An arginine on one of the target's strands marked this site, with a valine two residues away offering a nonpolar surface beside its charge. The target was a carboxypeptidase regulatory-like domain-containing protein from Pirellulaceae, and the binder an antibody Fv, numbered sequentially along each chain. Nothing was measured in a lab: every structure and every effect was computed.

Target sequence: MKNRFLVVLLFGSLLLVGCQGGDTEAVTGTVTLDGTPLPNAEIVFTPEEGGRPGSAITNDSGKYDLRYTVDKPGAPAGKYTVVIRTGTSKLGSDGSEVKVPEVVPAKYNRKTELTAEIIDGRTNQFDFDLKSSN

Starting design: VH: EVQLVQSGAEVKKPGSSVKVSCKASGYDFGSYPISWVRQAPGQGLEWMGEIWPWLDTTYYAQKFQGRVTITADESTSTAYMELSSLRSEDTAVYYCARRLQYRLGILYWGQGTLVTVSS VL: NFMLTQPHSVSESPGKTVTISCTRSSGSITTNYVQWYQQRPGSAPTTVIYRYDKRRSGVPDRFSGSIDSSSNSASLTISGLKTEDEADYYCQSYDPSLDEVVFGGGTKLTVL

Predicted complex (target, then binder):
């Protein structure tokens, strides 16, 4: 299930092989909550077909740039479910853990209804305008 | 403060199963991965798998696929690791560990649970 | 998939500097962050370095981490060695091809 694109690639092998994050697409966007930029939010794109997620944290302007690995931006083309949350932690400048309250409703979080489709060779910008109300 | 408190040591016979608990406190239990890592006597650390409760997703190391089951009970803030079909080489200290998201490392470790498998 | 290889043991005198290597067998060391853990005998590990070179809160600044792309390795360097530094040290990274956490084999540091 996960890494299905890994198995296929005997001829991509030397190119080898598309079992690795060969072809990712850049993915960017913004997150707002009730019209206001939502900073320090974790956003995770989980592929519906299985495989490695892409993730990011929004900046002070609510902008994100999805990462596949430390050195590789984006995620492979395909369909994704998207989870956004703030109730995580970050590390302070002294290396200590700083807890952040959750403000994102379940319909964008643990019971997400958000989806995205990443398309090869296109601009992949996904803006998420979230509402705190039920 | 974050604490992970594990169940006590166990002695098991080959072919049986063991279930180790890990009660968490001091943070929002459902918001972070809980990993399970074991260490055989005189050996290194070996990752067994982890659960991501907020995505309702569990990942298992390939070596343990089919023998390990990792679960979480958010109402009691407790994670569990069950290892079946025990063999003598499963004798180890089993740790639960809470890590950050984003594929970062472990920040908090449980005290460890010794499981001894002997005939 | 890949392995992380560490020396089995290193030793050095108090006040000196030691470097513990962690070499990745395939794929680049720059692809996935490396963490370092300290484990004293009979104790659970503790985290000393995360994200290649960042110290955990409470870790002395004589502990440092680095990477070297040419040797495809990460390193933990401990300067001003103290007897309390005697422990086992593990590096750790992430293998995205298996969705698995990977530990190095561990290094026993002896302070003579």
């Amino acid at each position: 299930m996960k890494n299905r694109f890994l198995v296929v690639l005997l001829f991509g092998s030397l190119l080898l092989v598309g079992c690795q994050g060969g072809d990712t697409e850049a993915v960017t966007g913004t997150v707002t909550l009730d019209g206001t930029p939502l900073p320090n939010a974790e956003i995770v794109f989980t592929p519906e077909e299985g495989g490695r997620p892409g993730s990011a944290i929004t900046n002070d302007s609510g902008k994100y740039d999805l990462r596949y690995t430390v050195d590789k931006p984006g995620a492979p083309a395909g369909k994704y479910t998207v989870v956004i949350r703030t109730g995580t932690s970050k590390l302070g400048s002294d290396g200590s853990e700083v807890k952040v309250p959750e403000v994102v409703p379940a319909k964008y979080n643990r019971k997400t209804e958000l989806t995205a489709e990443i398309i090869d060779g296109r601009t992949n910008q996904f803006d998420f305008d979230l509402k705190s109300s039920n | 403060e974050v604490q992970l408190v594990q169940s006590g040591a166990e002695v098991k016979k080959p072919g049986s199963s063991v279930k180790v608990s890990c009660k968490a406190s001091g943070y929002d239990f459902g918001s972070y991965p809980i990993s399970w890592v074991r260490q055989a006597p005189g050996q290194g650390l070996e990752w067994m798998g982890e659960i991501w409760p907020w995505l309702d997703t569990t990942y298992y190391a390939q070596k343990f696929q089919g023998r390990v089951t990792i679960t979480a009970d958010e109402s009691t803030s407790t994670a569990y690791m069950e290892l079946s079909s025990l063999r003598s080489e499963d004798t180890a200290v089993y740790y639960c560990a809470r890590r950050l998201q984003y594929r970062l490392g472990i920040l908090y470790w449980g005290q460890g649970t010794l499981v001894t498998v002997s005939s | 998939n890949f392995m992380l290889t560490q020396p089995h043991s290193v030793s050095e005198s108090p006040g000196k500097t030691v470097t513990i290597s962690c070499t990745r067998s395939s794929g680049s060391i720059t692809t996935n962050y490396v963490q370092w853990y300290q484990q004293r005998p009979g104790s659970a590990p503790t985290t000393v370095i995360y994200r290649y070179d960042k110290r955990r809160s409470g870790v002395p600044d004589r502990f440092s981490g680095s990477i070297d792309s040419s040797s495809n390795s990460a390193s933990l360097t401990i300067s001003g060695l103290k007897t309390e530094d005697e422990a086992d040290y593990y590096c750790q990274s992430y293998d995205p091809s298996l969705d698995e956490v990977v530990f190095g084999g561990g290094t026993k540091l002896t302070v003579l």

At the outset, heavy-chain Trp54 lay against that arginine, the target's Arg85, and also against its Arg110. The third heavy-chain loop reached the target's Leu91 and Glu97, while the first light-chain loop ran along its Thr69 to Asp71. This design was the initial running best.

The first step put glutamate in place of heavy-chain Trp54, tyrosine in place of heavy-chain Gln101 and histidine in place of light-chain Thr30, which made for a looser predicted binder. Besides the tryptophan's packing, this put at risk hydrogen bonds from Gln101 to the target's Thr88 and from Thr30 to its Asp71. The variant could not be placed reliably, and no single edit could be blamed.

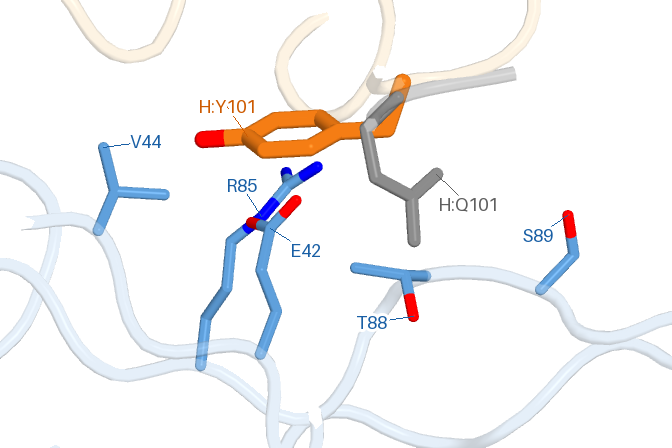
Tyrosine (orange) in place of heavy-chain Gln101 (gray), laid onto the earlier pose, with the target's Glu42, Arg85 and Thr88 in blue. Dashes in these pictures mark polar contacts in a single prediction; the discussion ignores those that don't recur across predictions.

With arginine in place of heavy-chain Tyr102 and phenylalanine in place of heavy-chain Tyr108, the running best was expected to remain the better binder. Tyr102 had only grazed the target, but Tyr108 had hydrogen-bonded to its Glu97. Phenylalanine lacks the necessary hydroxyl, a plausible cost, though the new pose was uncertain.

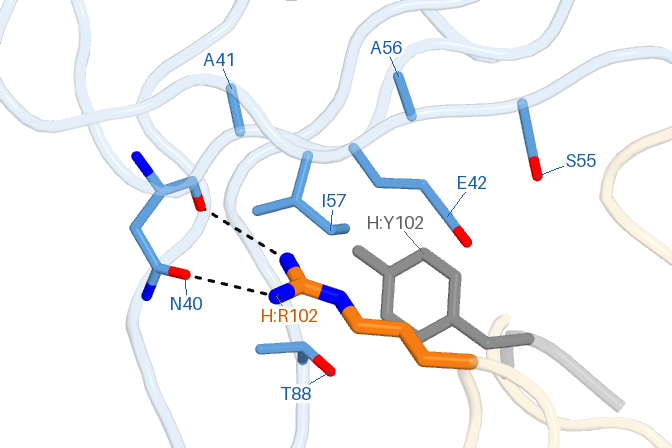
Arginine in place of heavy-chain Tyr102, with the target's Glu42 and Ser55.

Owing to lysine in place of heavy-chain Arg98 and phenylalanine in place of light-chain Tyr33, the complex was predicted to weaken. Arg98 had formed a salt bridge with the target's Glu97, and Tyr33 had rested on its Val70. Lysine keeps the charge but has less reach and fewer hydrogen-bonding options, which may have mattered; there was no dependable structure to check.

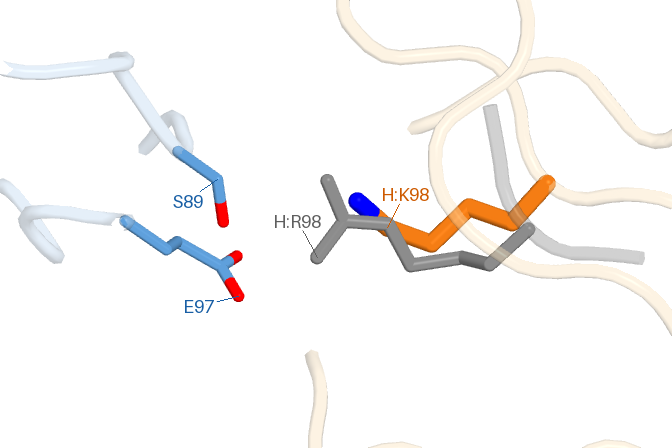
Lysine in place of heavy-chain Arg98, with the target's Ser89 and Glu97.

Versus the running best, a variant with glutamine in place of heavy-chain Ser31 and leucine in place of light-chain Ser97 was computed to bind about equally well, and was not kept. Ser31 had bonded to the target's Gly87 backbone and, through its own backbone, to the target's Arg85, while Ser97 had no stable partner. A backbone bond can survive a side-chain swap, but the pose was too doubtful to confirm that.

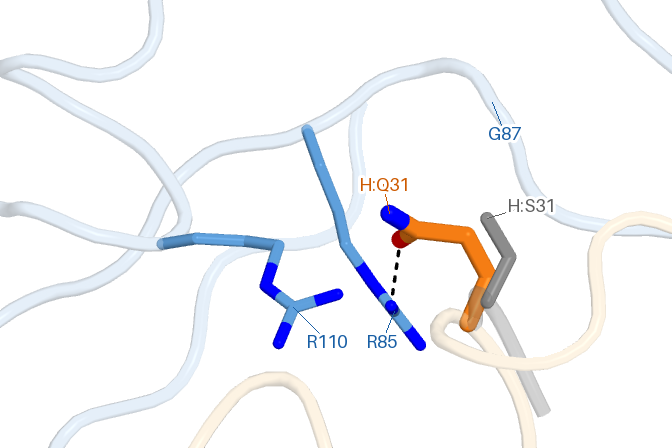
Glutamine in place of heavy-chain Ser31, with the target's Arg85 and Gly87.

Lysine in place of heavy-chain Leu107 and threonine in place of light-chain Asp99 gave what was predicted to be a looser binder. Leu107 had merely brushed the target's Leu91 and Glu97, and Asp99 had held no consistent contact. Those sparse contacts did not explain the result, and the variant's placement was unresolved.

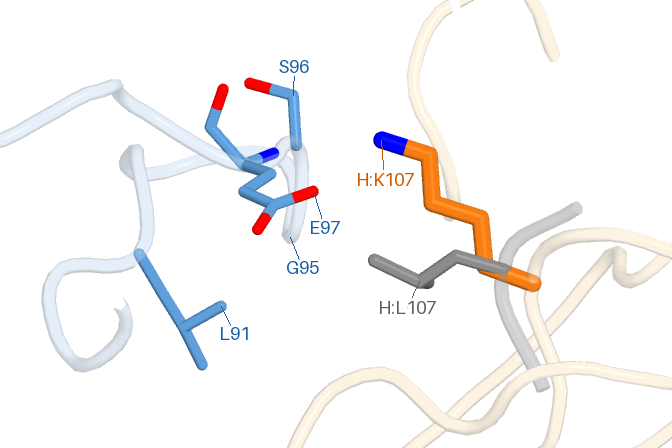
Lysine in place of heavy-chain Leu107, with the target's Leu91 and Glu97.

With valine in place of heavy-chain Tyr102 and methionine in place of heavy-chain Arg103, the running best was predicted to be outperformed, and both edits were carried forward. Arg103 had hydrogen-bonded to the target's Pro53 backbone, but had also pressed a positive charge against its Arg52. Methionine found no steady partner here, and valine only skimmed the target's Glu42. Relief of repulsion seemed the likeliest reason, although heavy-chain Leu100 also gained packing against the target's Glu97.

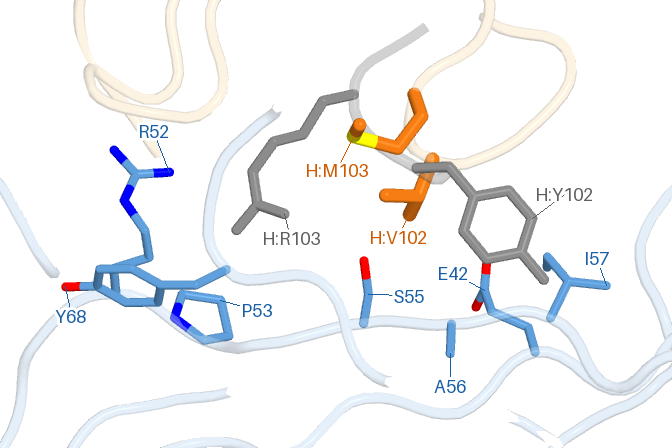
Methionine in place of heavy-chain Arg103 and valine in place of heavy-chain Tyr102, with the target's Glu42, Arg52 and Pro53.

The next step put aspartate in place of light-chain Pro96 and isoleucine in place of light-chain Asp99; the modelled complex strengthened and became the running best. Position 99, which by then formed a salt bridge with the target's Arg52, traded it for packing on the same residue. Position 96 eased off the target's Thr69. Hydrogen bonds appeared from light-chain Asn32 to the target's Arg52 and from heavy-chain Gln101 to its Thr88, so the benefit may have been partly indirect.

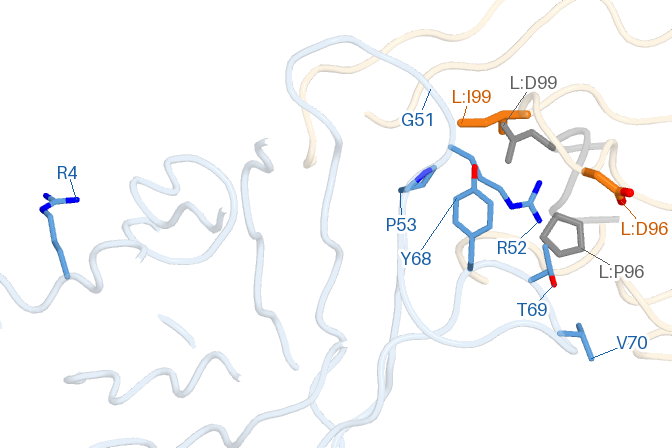
Isoleucine in place of light-chain Asp99 and aspartate in place of light-chain Pro96, with the target's Arg52, Tyr68 and Thr69.

Against that design, glutamine in place of heavy-chain Trp54 and tryptophan in place of heavy-chain Leu55 gave worse predicted binding. The relocated tryptophan still reached the target's Arg85 and Arg110, but the leucine's contact with its Val83 was gone, as was the salt bridge from heavy-chain Glu74 to its Arg110. A ring one position along was apparently no substitute for the original pair.

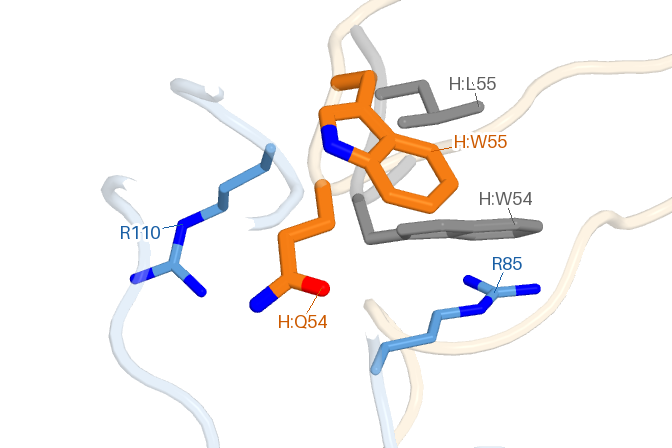
Glutamine in place of heavy-chain Trp54 and tryptophan in place of heavy-chain Leu55, with the old binder laid onto the new pose beside the target's Arg85 and Arg110.

Aspartate in place of heavy-chain Ser31, lysine in place of light-chain Tyr33 and glutamate in place of light-chain Arg56 were expected to make a far looser binder. Tyr33 had covered the target's Val70, an unwelcoming surface for a charge. Arg56 had hydrogen-bonded to the target's Gly95 backbone, presumably as a donor, a role glutamate's side chain cannot fill. Without a trustworthy pose, these could not be separated from any disturbance of Ser31's backbone bond to the target's Arg85.

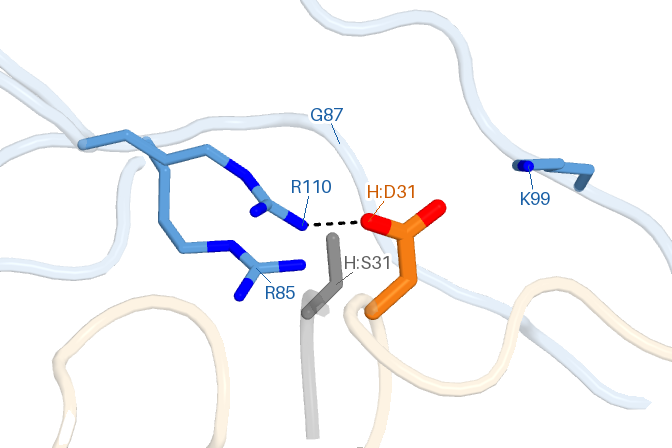
Aspartate in place of heavy-chain Ser31, with the target's Arg85, Gly87 and Arg110.

Given aspartate in place of Tyr32, tyrosine in place of Pro33 and threonine in place of Leu100, all heavy-chain edits, the running best was predicted to be outperformed by a wide margin. All three were kept. Asp32 gave up the tyrosine's packing on the target's Thr88 and Ser89, still hydrogen-bonded to that serine, and formed a salt bridge with its Arg85. Tyr33 and Thr100 made only glancing contacts, while heavy-chain Trp52 settled onto the target's Val44 and, along with heavy-chain Trp54, its Val83. Pairing the arginine and covering the valines could both have helped, though no edit was tested alone.

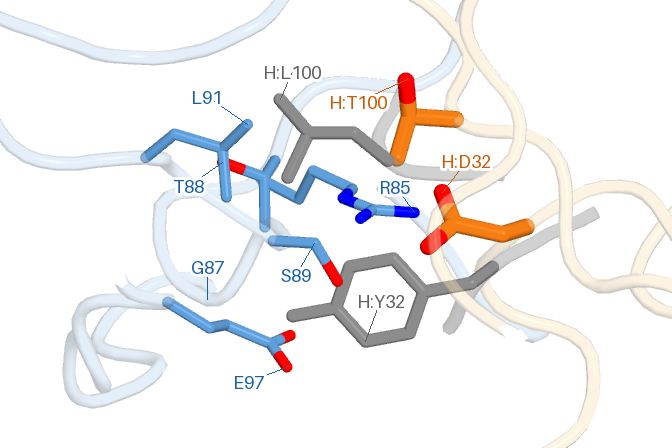
Aspartate in place of heavy-chain Tyr32 and threonine in place of heavy-chain Leu100, with the target's Arg85, Ser89 and Leu91.

With phenylalanine in place of heavy-chain Trp52 and valine in place of heavy-chain Trp54, the computed complex weakened. Phe52 no longer covered the target's Val44 and Val83, and Val54 kept its hold on the target's Val83 and Arg110 but lost Arg85 and Asn109. The smaller side chains probably could not span this surface, even with heavy-chain Val102 making new contacts.

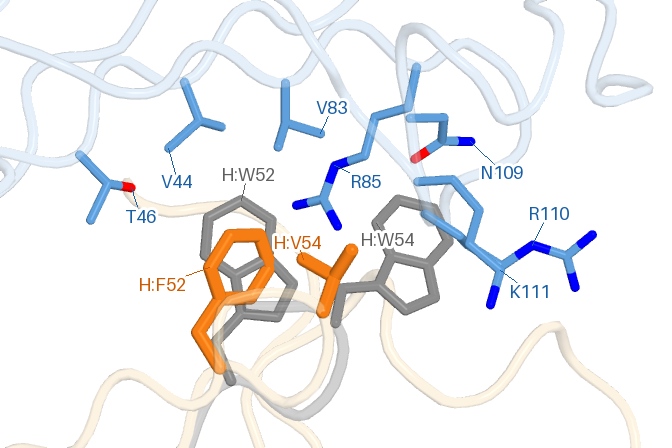
Valine in place of heavy-chain Trp54 and phenylalanine in place of heavy-chain Trp52, with the target's Val44, Val83, Arg85 and Arg110.

Compared with the running best, alanine in place of light-chain Thr30 and leucine in place of light-chain Ile99 left predicted binding about equal, and neither was retained. Leucine lay against the target's Gly51 and Arg52 just as isoleucine had. Alanine lost the hydrogen bond to the target's Asp71, but light-chain Thr31 picked one up, perhaps compensating.

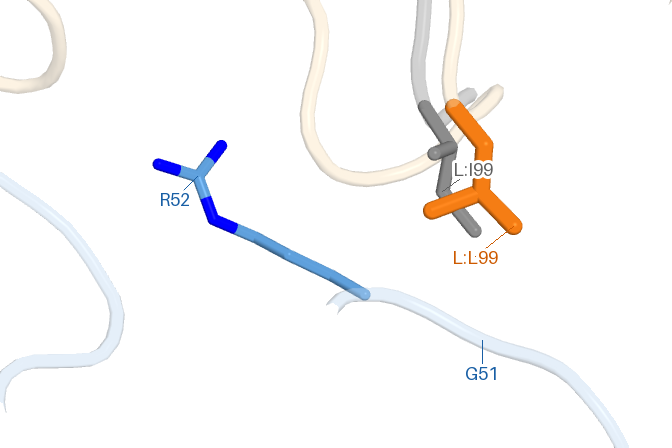
Leucine in place of light-chain Ile99, with the target's Gly51 and Arg52.

With leucine in place of heavy-chain Thr100 and tryptophan in place of light-chain Val101, the running best was expected to be surpassed, and both edits stayed. The restored leucine lay across the target's Ser89, Leu91 and Glu97, and its backbone bonded to the target's Arg85. That fuller packing suggested the earlier gain had come despite threonine. Trp101 made no lasting target contact, but an indirect contribution remained possible.

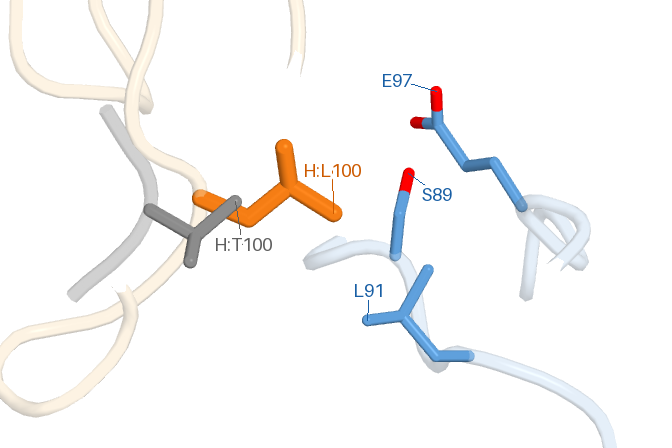
Leucine in place of heavy-chain Thr100, with the target's Ser89, Leu91 and Glu97.

Given glutamate in place of heavy-chain Asp32 and tryptophan in place of light-chain Tyr52, the running best was predicted to be roughly matched, so it stood. Glutamate preserved the salt bridge to the target's Arg85 and hydrogen-bonded to its Thr88, and the tryptophan leaned on its Val70. Heavy-chain Leu100 lost its backbone bond to the target's Arg85, possibly offsetting those gains.

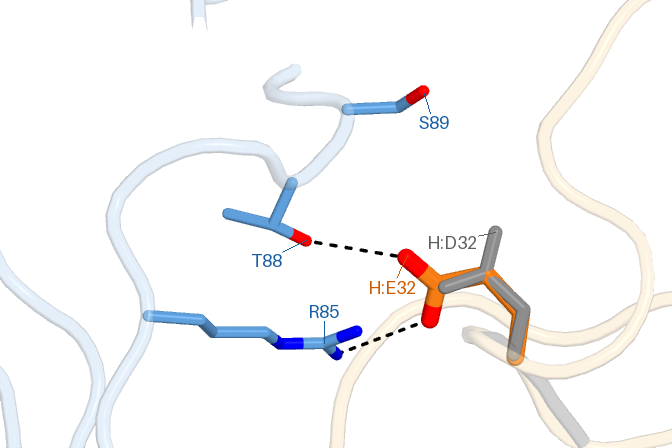
Glutamate in place of heavy-chain Asp32, with the target's Arg85, Thr88 and Ser89.

The best of the series came from the thirteenth step, with a confidently modelled interface and far better predicted binding than the start. It differed by heavy-chain Asp32, Tyr33, Val102 and Met103, and light-chain Asp96, Ile99 and Trp101.

Final design: VH: EVQLVQSGAEVKKPGSSVKVSCKASGYDFGSDYISWVRQAPGQGLEWMGEIWPWLDTTYYAQKFQGRVTITADESTSTAYMELSSLRSEDTAVYYCARRLQVMLGILYWGQGTLVTVSS VL: NFMLTQPHSVSESPGKTVTISCTRSSGSITTNYVQWYQQRPGSAPTTVIYRYDKRRSGVPDRFSGSIDSSSNSASLTISGLKTEDEADYYCQSYDDSLIEWVFGGGTKLTVL

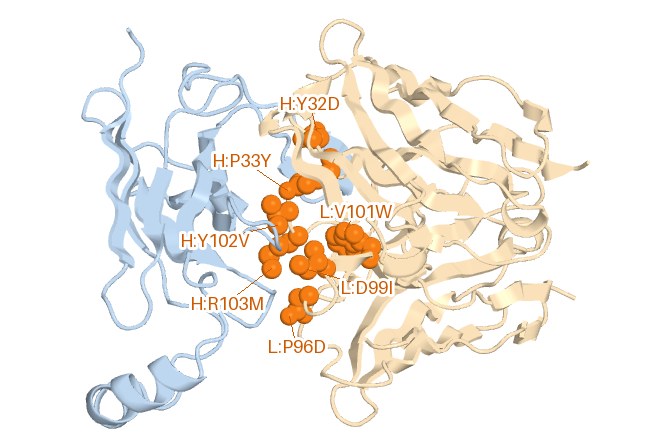
The whole final complex, with the target pale blue, the binder pale orange and side chains that differ from the start as orange spheres.

Overall, the predictions favored surrounding the target's Arg85 with an acid of either length at heavy-chain 32 and a tryptophan at heavy-chain 54, while heavy-chain Trp52 and Leu55 covered the nearby valines. They favored heavy-chain Arg98 and Tyr108 as polar partners for the target's Glu97, and nonpolar side chains at heavy-chain 100, 102 and 103, which ended up against its Leu91, Val44 and Val70 respectively. On the light-chain side, the preferred designs kept Tyr33 on the target's Val70, Arg56 at its Gly95 backbone and a branched nonpolar residue at 99, while Thr30 appeared replaceable. Since edits came in groups, the things to avoid were inferences too: a positive charge beside the target's Arg52, a charge against its Val70, and smaller side chains in place of the two heavy-chain tryptophans.